Target, ribosomal protein S6 from Wallemia: MSYDAISIIACFFQGQIKMPLYNILCVAAHYPEIAPIRELLKTTTQIINNGGGLIKNVDYWGTQTLPNKMIRHQQIYDKGDYVHMSFLASPPLLKNVNNLLKLDPRVIRWQTTKEKM

Starting antibody Fv, with VH and VL each numbered sequentially: VH: QVQLQQSGPRLVRPSQTLSLTCAISGDSISTDDVYWSWIRQSPSRGLEWLGRTYVYFEQRNDYAVSVKSRITVNPDTSRNQFTLQLNSVTPEDTALYYCARDDNEGYEYAGGEFDYWGQGTLVTVSS VL: QSALTQPASVSGSPGQSITISCTGTSSDLGDDNDVNWYQQHPDKAPKVLLYEDEYLASGVSSRFSGSKSGNTASLTISGLQAEDQADYHCSSLVNPNNIVFGGGTKLTVL

Backbone model:
């Protein structure tokens, strides 16, 4: 009896994907060094992993001039660093991630979308 | 402590415009993780979501299909309030009207986690 | 007429478990439609119990639980108590900006 390796792999992944897939577009404050942004990404991905989530992708889209000046945490920003994160998480885990971003002084804005399957 | 205080007339004649105001205290209408909704309740129709406004990342208004042609929800960031305007009312629009905060700490286009509600305004549409 | 169908009433005795159903079409209540549940006492605004089919809202007792199978969502209340006597509503997130409700269910604790 032989088995189809492609069918076994497909069954395995289909049986494991029960959590929603989310995308976060985050606008972070721009710093002279990359270390603050790297630390933000590390902390966020650690919260996702420790909460039973799964990181799919993390992209840094670079520094952009904001179309309108933004005020956050009592500071004015005219540019920001754009970061995109794609991950699987339970709804309660996403609420924790959003709360972390809400409280982090490095985060100017963020927007989360749920990907339809 | 978030509080929603409603105001507006309780009697409206048919074919006129129903207008209600919801004033927000303890939170900002521009807060970065919530929507602001209008919901009504009647004995014959039960609970009915009417529409919402979102002003954080960019302003977006969403309206229920049943009232989309007659409804406007207007945020007023300077007064920290939002209004419901429902045109061309009929007696079928008689209901208890609520404003509510829709906590979207989940994701965009999430909805229905209404964690704070106004006190309710019973609006009667009658000649 | 409500987009979602709930029984008009249910009853149970203290300590028992009861289940309230909420049924829709495949487009109104399916795998991709998040269902919420609300409790409403007389003369009060509704209070959210569950969100996204099965997750407890903040401060809500674990006696409440939810599930969804096919086109039917269910709210279960275990260890029924007198203060559970209320109206219960379901809602479904249908399109990216349309929330529909069930007709409501009156729970009587005997």
């Amino acid at each position: 009896m032989s088995y189809d390796a492609i069918s076994i792999i497909a069954c395995f992944f289909q049986g494991q994907i029960k959590m929603p897939l989310y995308n976060i577009l985050c606008v972070a404050a721009h710093y002279p060094e990359i270390a603050p942004i790297r630390e933000l990404l590390k902390t966020t991905t650690q919260i996702i992993n420790n909460g039973g989530g799964l990181i799919k992708n993390v992209d840094y889209w670079g520094t952009q001039t904001l179309p309108n000046k933004m005020i956050r945490h009592q500071q004015i920003y005219d540019k920001g660093d754009y970061v995109h994160m794609s991950f699987l998480a339970s709804p309660p885990l996403l609420k924790n991630v959003n709360n972390l971003l809400k409280l982090d002084p490095r985060v100017i804005r963020w927007q989360t979308t749920k990907e339809k399957m | 402590q978030v509080q929603l205080q409603q105001s507006g007339p309780r009697l409206v004649r048919p074919s006129q415009t129903l207008s209600l105001t919801c004033a927000i205290s303890g939170d900002s209408i521009s807060t970065d993780d919530v929507y602001w909704s209008w919901i009504r309740q009647s004995p014959s129709r039960g609970l009915e979501w009417l529409g919402r406004t979102y002003v954080y990342f960019e302003q977006r208004n969403d309206y229920a299909v049943s009232v989309k042609s007659r409804i406007t929800v207007n945020p007023d960031t300077s007064r920290n309030q939002f209004t419901l305007q429902l045109n061309s009312v009929t007696p079928e629009d008689t209901a208890l009207y609520y404003c509510a905060r829709d906590d979207n700490e989940g994701y965009e286009y999430a909805g229905g986690e209404f964690d704070y509600w106004g006190q309710g305004t019973l609006v009667t549409v009658s000649s | 007429q409500s987009a979602l169908t709930q029984p008009a009433s249910v009853s149970g005795s203290p300590g028992q478990s009861i289940t309230i159903s909420c049924t829709g079409t495949s487009s109104d209540l399916g795998d991709d439609n998040d269902v919420n549940w609300y409790q409403q006492h007389p003369d009060k605004a509704p209070k959210v119990l569950l969100y996204e089919d099965e997750y407890l809202a903040s401060g809500v007792s674990s006696r409440f639980s939810g599930s969804k199978s096919g086109n039917t969502a269910s709210l279960t209340i275990s260890g029924l108590q007198a203060e559970d006597q209320a109206d219960y509503h379901c809602s479904s997130l249908v399109n990216p900006n349309n929330i529909v409700f069930g007709g409501g269910t009156k729970l009587t604790v005997l």

Every structure and effect on binding reported here was computed, not measured.

## Variant 1

VH p.Asp33Asn and VL p.Tyr55Leu were introduced into the starting design, the initial template. Asp33 had formed a salt bridge with target Lys102, and Tyr55 had rested against target Pro91 and Pro92. The predicted effect on binding was a large impairment. No reliable pose emerged, so the lost charge, the lost ring or both could have been responsible.

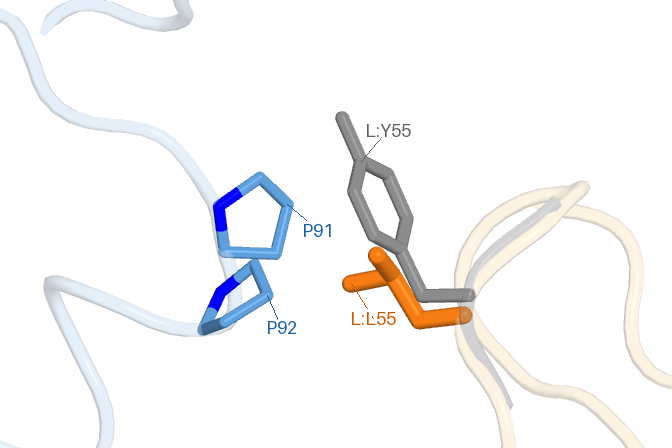
VL p.Tyr55Leu overlaid on the template pose (old side chain gray, new orange), with target Pro91 and Pro92 in blue. Dashes in these pictures mark polar contacts in a single prediction; the text counts only contacts that most of the models share.

## Variant 2

VH p.Tyr107Asn and VH p.Glu108Lys altered CDR-H3. Tyr107 had contacted target Tyr22, Leu94, Thr112 and Lys114, while Glu108 had hydrogen-bonded to target Gln111 and the Thr112 backbone. Predicted binding was about level with the template's. Asn107 retained only Thr112, and Lys108 merely touched Gln111. New hydrogen bonds from VH Tyr56 and Gly106 to the target backbone may have compensated. Neither mutation was kept.

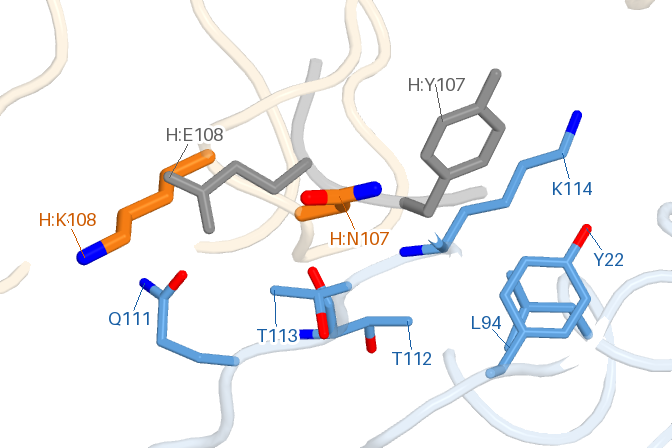
VH p.Tyr107Asn and p.Glu108Lys, with target Tyr22, Leu94 and Gln111 to Lys114.

## Variant 3

VH p.Asp32Glu lengthened a salt-bridge partner of target Arg72, and VL p.Tyr51Ser removed a framework ring lying against target Lys95. This binder was predicted to underperform the template. It could not be placed confidently, leaving altered salt-bridge geometry and lost packing as possible causes.

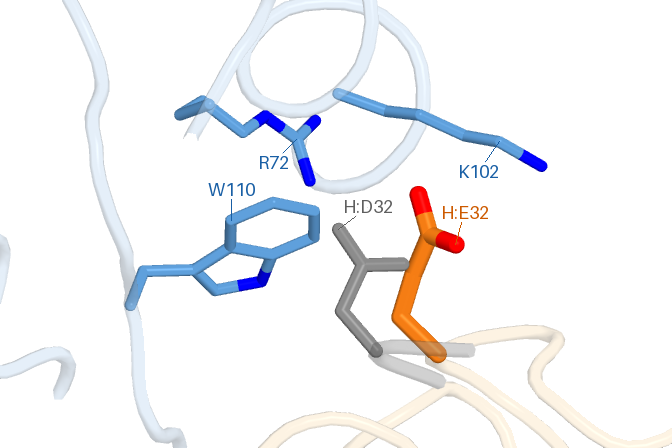
VH p.Asp32Glu, with target Arg72, Lys102 and Trp110.

## Variant 4

VH p.Ser30Thr changed a CDR-H1 residue without steady target contact, and VH p.Tyr56Phe a CDR-H2 residue grazing target Arg72 and Ile108. The predicted effect was an improvement, and this variant became the template. Phe56 settled against target Arg109 and VH Phe57 reached target Met70, while Thr30 stayed unengaged. Removing the hydroxyl may have let the ring seat better, although neither mutation was tested alone.

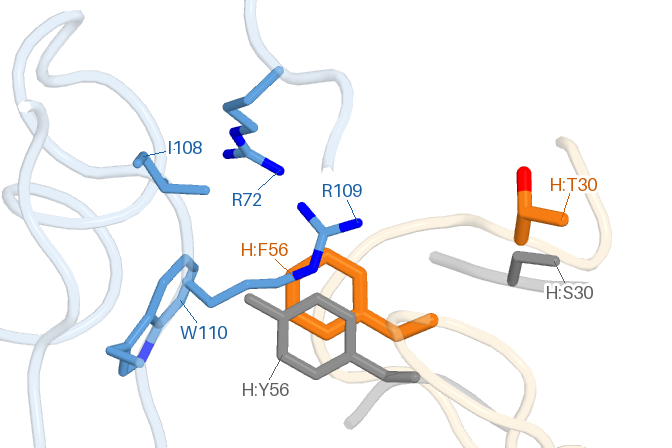
VH p.Tyr56Phe and p.Ser30Thr, with target Arg72, Ile108, Arg109 and Trp110.

## Variant 5

VL p.Asp34Asn and VL p.Glu52Arg replaced two salt-bridge partners of target Lys114; Glu52 had also touched target Pro91. Binding was predicted to be far looser than the template's, with no dependable pose. Removing both acids and adding a positive charge probably left this surface unsuited to lysine.

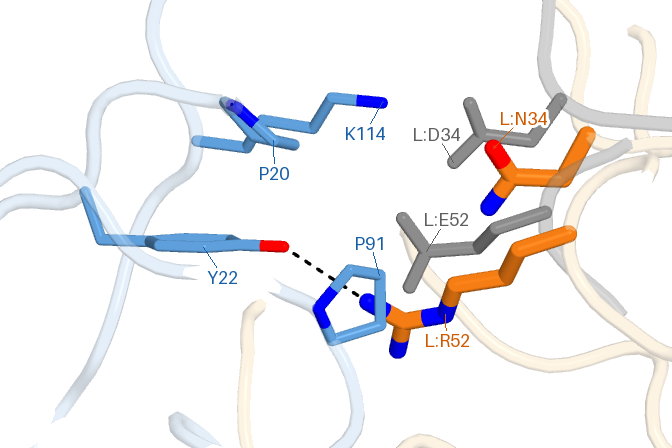
VL p.Glu52Arg and p.Asp34Asn, with target Pro20, Tyr22, Pro91 and Lys114.

## Variant 6

VH p.Gly106Asn was paired with VL p.Asp32Thr. The Gly106 backbone had hydrogen-bonded to target Asn98, and Asp32 had contacted target Lys116. The resulting binder was predicted to fall short of the template. Asn106 bonded instead to the backbone of target Trp110 and Thr112, Thr32 disengaged, and VH Tyr107 lost target Thr113. The new bonds apparently did not offset these losses.

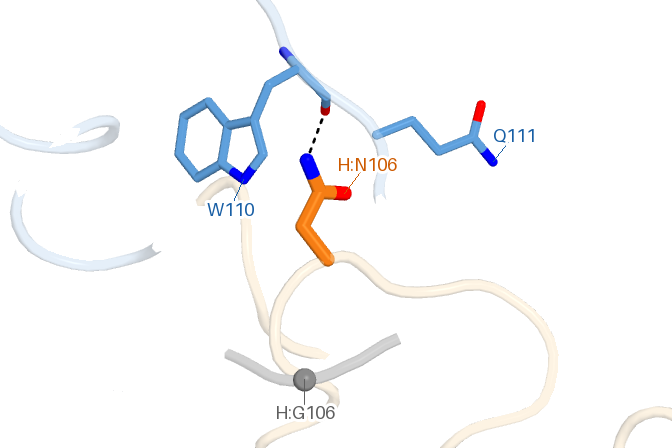
VH p.Gly106Asn, with the template overlaid on the new pose near target Trp110 and Gln111.

## Variant 7

VH p.Thr31Ala and VH p.Asp33Met modified CDR-H1. Thr31 had no stable target contact, and in this template Asp33 lay against target Trp110. Modelling indicated improved binding, and both mutations were carried forward. Met33 contacted target Asn98 as well as Trp110, VH Glu105 gained target Lys95, and Ala31 remained unengaged. Flexible, nonpolar methionine plausibly suited the indole better than a carboxylate did, though Ala31 may have contributed indirectly.

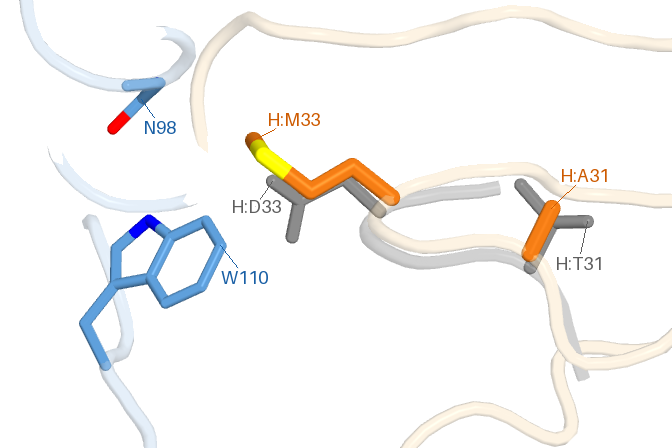
VH p.Asp33Met and p.Thr31Ala, with target Asn98 and Trp110.

## Variant 8

VH p.Gly106Ser and VL p.Tyr51Trp replaced residues that had engaged target Asn98 and Lys95, respectively. Predicted binding was tighter, making this the new template. Ser106 preserved the backbone hydrogen bond to Asn98, and Trp51 covered target Pro91 and Pro92 in addition to Lys95. The broader ring may have outweighed the loss of the salt bridge between VL Glu52 and target Lys114, but its effect was not separated from the serine's.

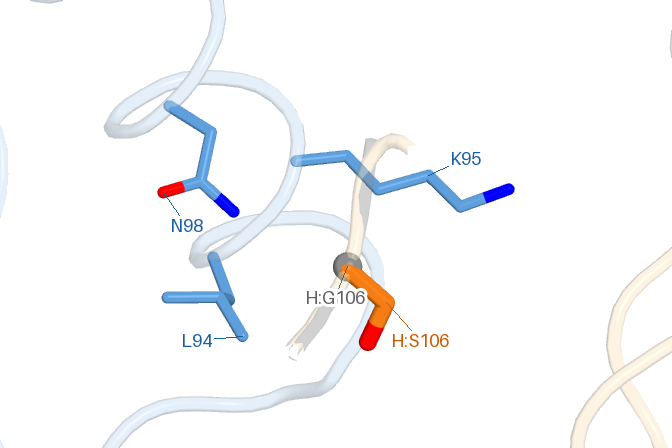
VH p.Gly106Ser, with target Leu94, Lys95 and Asn98.

## Variant 9

VL p.Asp32Thr was combined with VL p.Tyr55Asp. Asp32 had touched target Lys116 and hydrogen-bonded to the target Met117 backbone; Tyr55 had covered target Pro91 and Pro92. This binder was predicted to trail the template by a wide margin, and its pose was uncertain. A carboxylate probably suited the nonpolar prolines poorly, and Thr32, shared with variant 6, may have added to the loss.

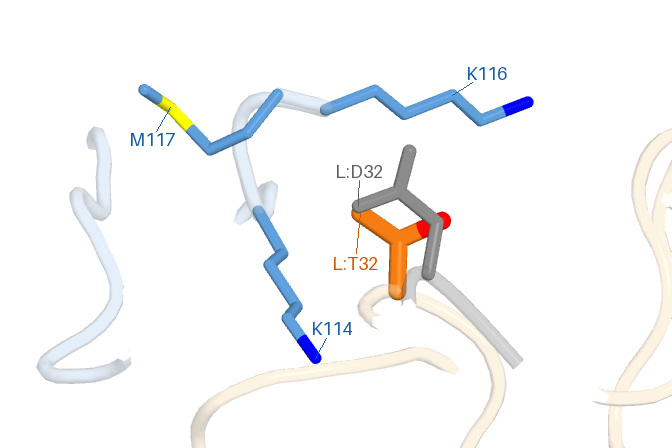
VL p.Asp32Thr overlaid on the template pose, with target Lys114, Lys116 and Met117.

## Variant 10

VH p.Asp32Ser replaced an acid that paired with target Arg72 and touched target Lys102. VL p.Trp51Asp replaced the ring over target Pro91, Pro92 and Lys95. The computed effect was a severe impairment. No trustworthy pose was obtained, but losing a salt bridge and a broad packing surface together was a plausible cause.

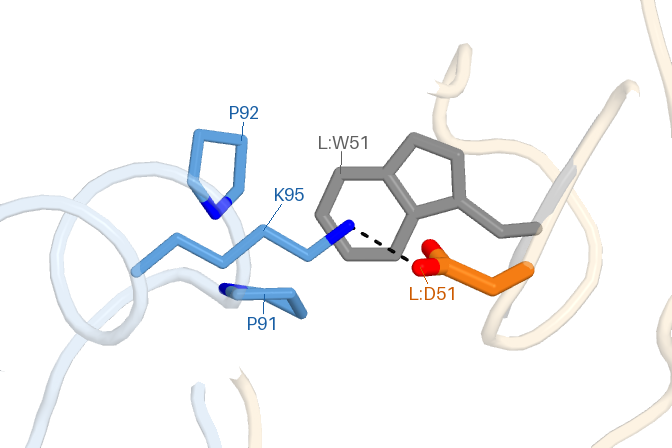
VL p.Trp51Asp, with target Pro91, Pro92 and Lys95.

## Variant 11

VL p.Asp31Thr and VL p.Asp34Arg replaced CDR-L1 acids paired with target Lys18 and Lys114, respectively. Modelled binding was far looser than the template's. Neither new residue held a steady contact. VL Asp32, VH Met33 and VH Glu105 also lost contacts, though VH Asp32 and Tyr107 gained some. As in variant 5, the target's lysines appeared to favor an acidic partner.

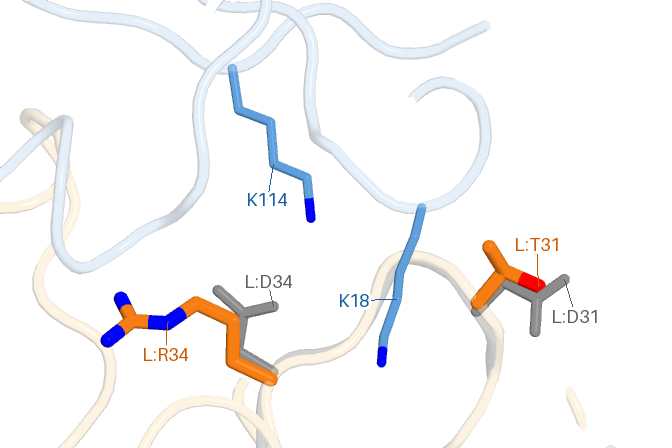
VL p.Asp34Arg and p.Asp31Thr, with target Lys18 and Lys114.

## Variant 12

VH p.Glu108Arg accompanied VL p.Glu52Tyr. Glu108 had hydrogen-bonded to target Gln111 and Thr112, and Glu52 had touched target Pro91. This binder was predicted to underperform the template greatly. Without a reliable pose, contacts could not explain the result. Because variant 2 had tolerated lysine at VH 108, charge reversal alone was not a convincing explanation.

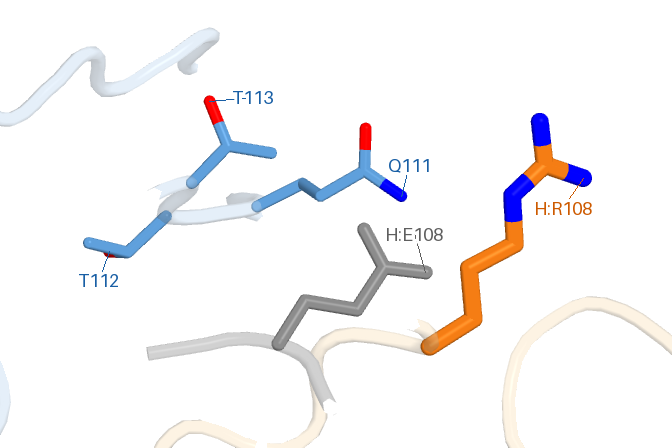
VH p.Glu108Arg overlaid on the template pose, with target Gln111, Thr112 and Thr113.

## Variant 13

VH p.Ser106Asn changed a residue whose backbone bonded to target Asn98, and VL p.Trp51Glu replaced the ring spanning target Pro91, Pro92 and Lys95. The predicted effect was a large impairment. Yet Asn106 kept its hydrogen bond, Glu51 formed a salt bridge with Lys95, and VL Glu52 regained target Lys114. These ion pairs probably could not replace packing over the prolines, although Asn106, also present in variant 6, may have shared responsibility.

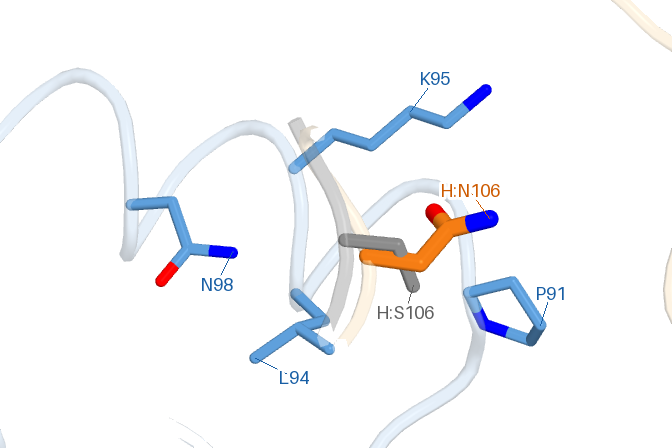
VH p.Ser106Asn, with target Pro91, Leu94, Lys95 and Asn98.

## Variant 14

VH p.Phe57Trp and VL p.Tyr55Phe exchanged aromatic residues. Phe57 had lain against target Arg72 and Arg109, and Tyr55 against target Pro91 and Pro92. Predicted binding was essentially indistinguishable from that of the template, which was retained. Trp57 contacted target Arg109 and Trp110, and Phe55 kept both prolines, suggesting that the hydroxyl was dispensable. Target Lys18 gained a salt bridge with VL Asp53 but also approached VL Lys68, possibly cancelling the benefit.

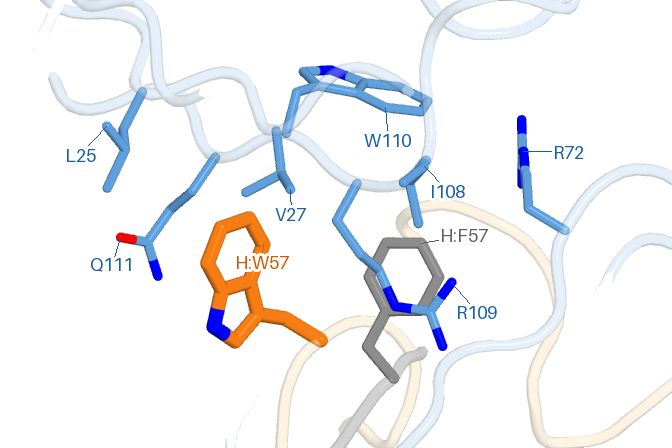
VH p.Phe57Trp, with target residues including Arg72, Ile108, Arg109 and Trp110.

## Final design and target preferences

Variant 8 was the best overall and was predicted to bind far better than the starting design. It carried VH p.Ser30Thr, p.Thr31Ala, p.Asp33Met, p.Tyr56Phe and p.Gly106Ser, together with VL p.Tyr51Trp.

Final sequence: VH: QVQLQQSGPRLVRPSQTLSLTCAISGDSITADMVYWSWIRQSPSRGLEWLGRTYVFFEQRNDYAVSVKSRITVNPDTSRNQFTLQLNSVTPEDTALYYCARDDNESYEYAGGEFDYWGQGTLVTVSS VL: QSALTQPASVSGSPGQSITISCTGTSSDLGDDNDVNWYQQHPDKAPKVLLWEDEYLASGVSSRFSGSKSGNTASLTISGLQAEDQADYHCSSLVNPNNIVFGGGTKLTVL

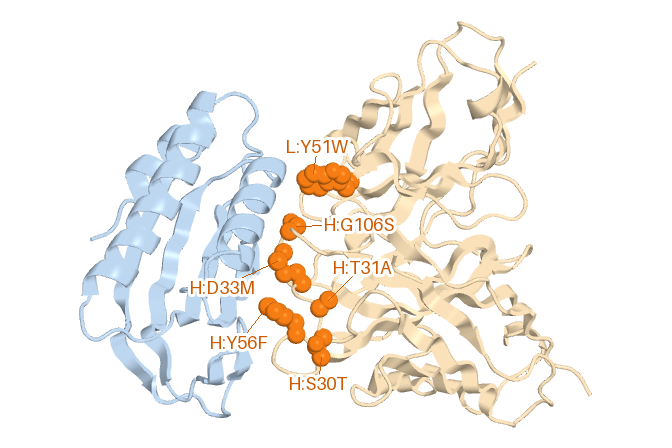
The final complex, with the target pale blue, the binder pale orange and side chains differing from the start as orange spheres.

Because mutations came in pairs, preferences at single positions remained inferences. The predictions favored aromatic cover for the target helix bearing Pro91, Pro92 and Lys95, with tryptophan at VL 51 and tyrosine or phenylalanine at VL 55. Around target Arg109 and Trp110, they favored VH Met33, VH Phe56 and an aromatic residue at VH 57. In CDR-H3, a small residue suited VH 106, while Tyr107 and Glu108 engaged the target strand but tolerated one joint replacement.

Acids completed the modelled interface: VH Asp32 and Glu113 faced target Arg72 and Lys95, and VL Asp31, Asp32 and Asp34 faced target Lys18, Lys116 and Lys114. The predictions disfavored variants that neutralized or reversed this acidic VL patch, placed asparagine at VH 106, or removed the ring at VL 51 or 55, even in exchange for a salt bridge.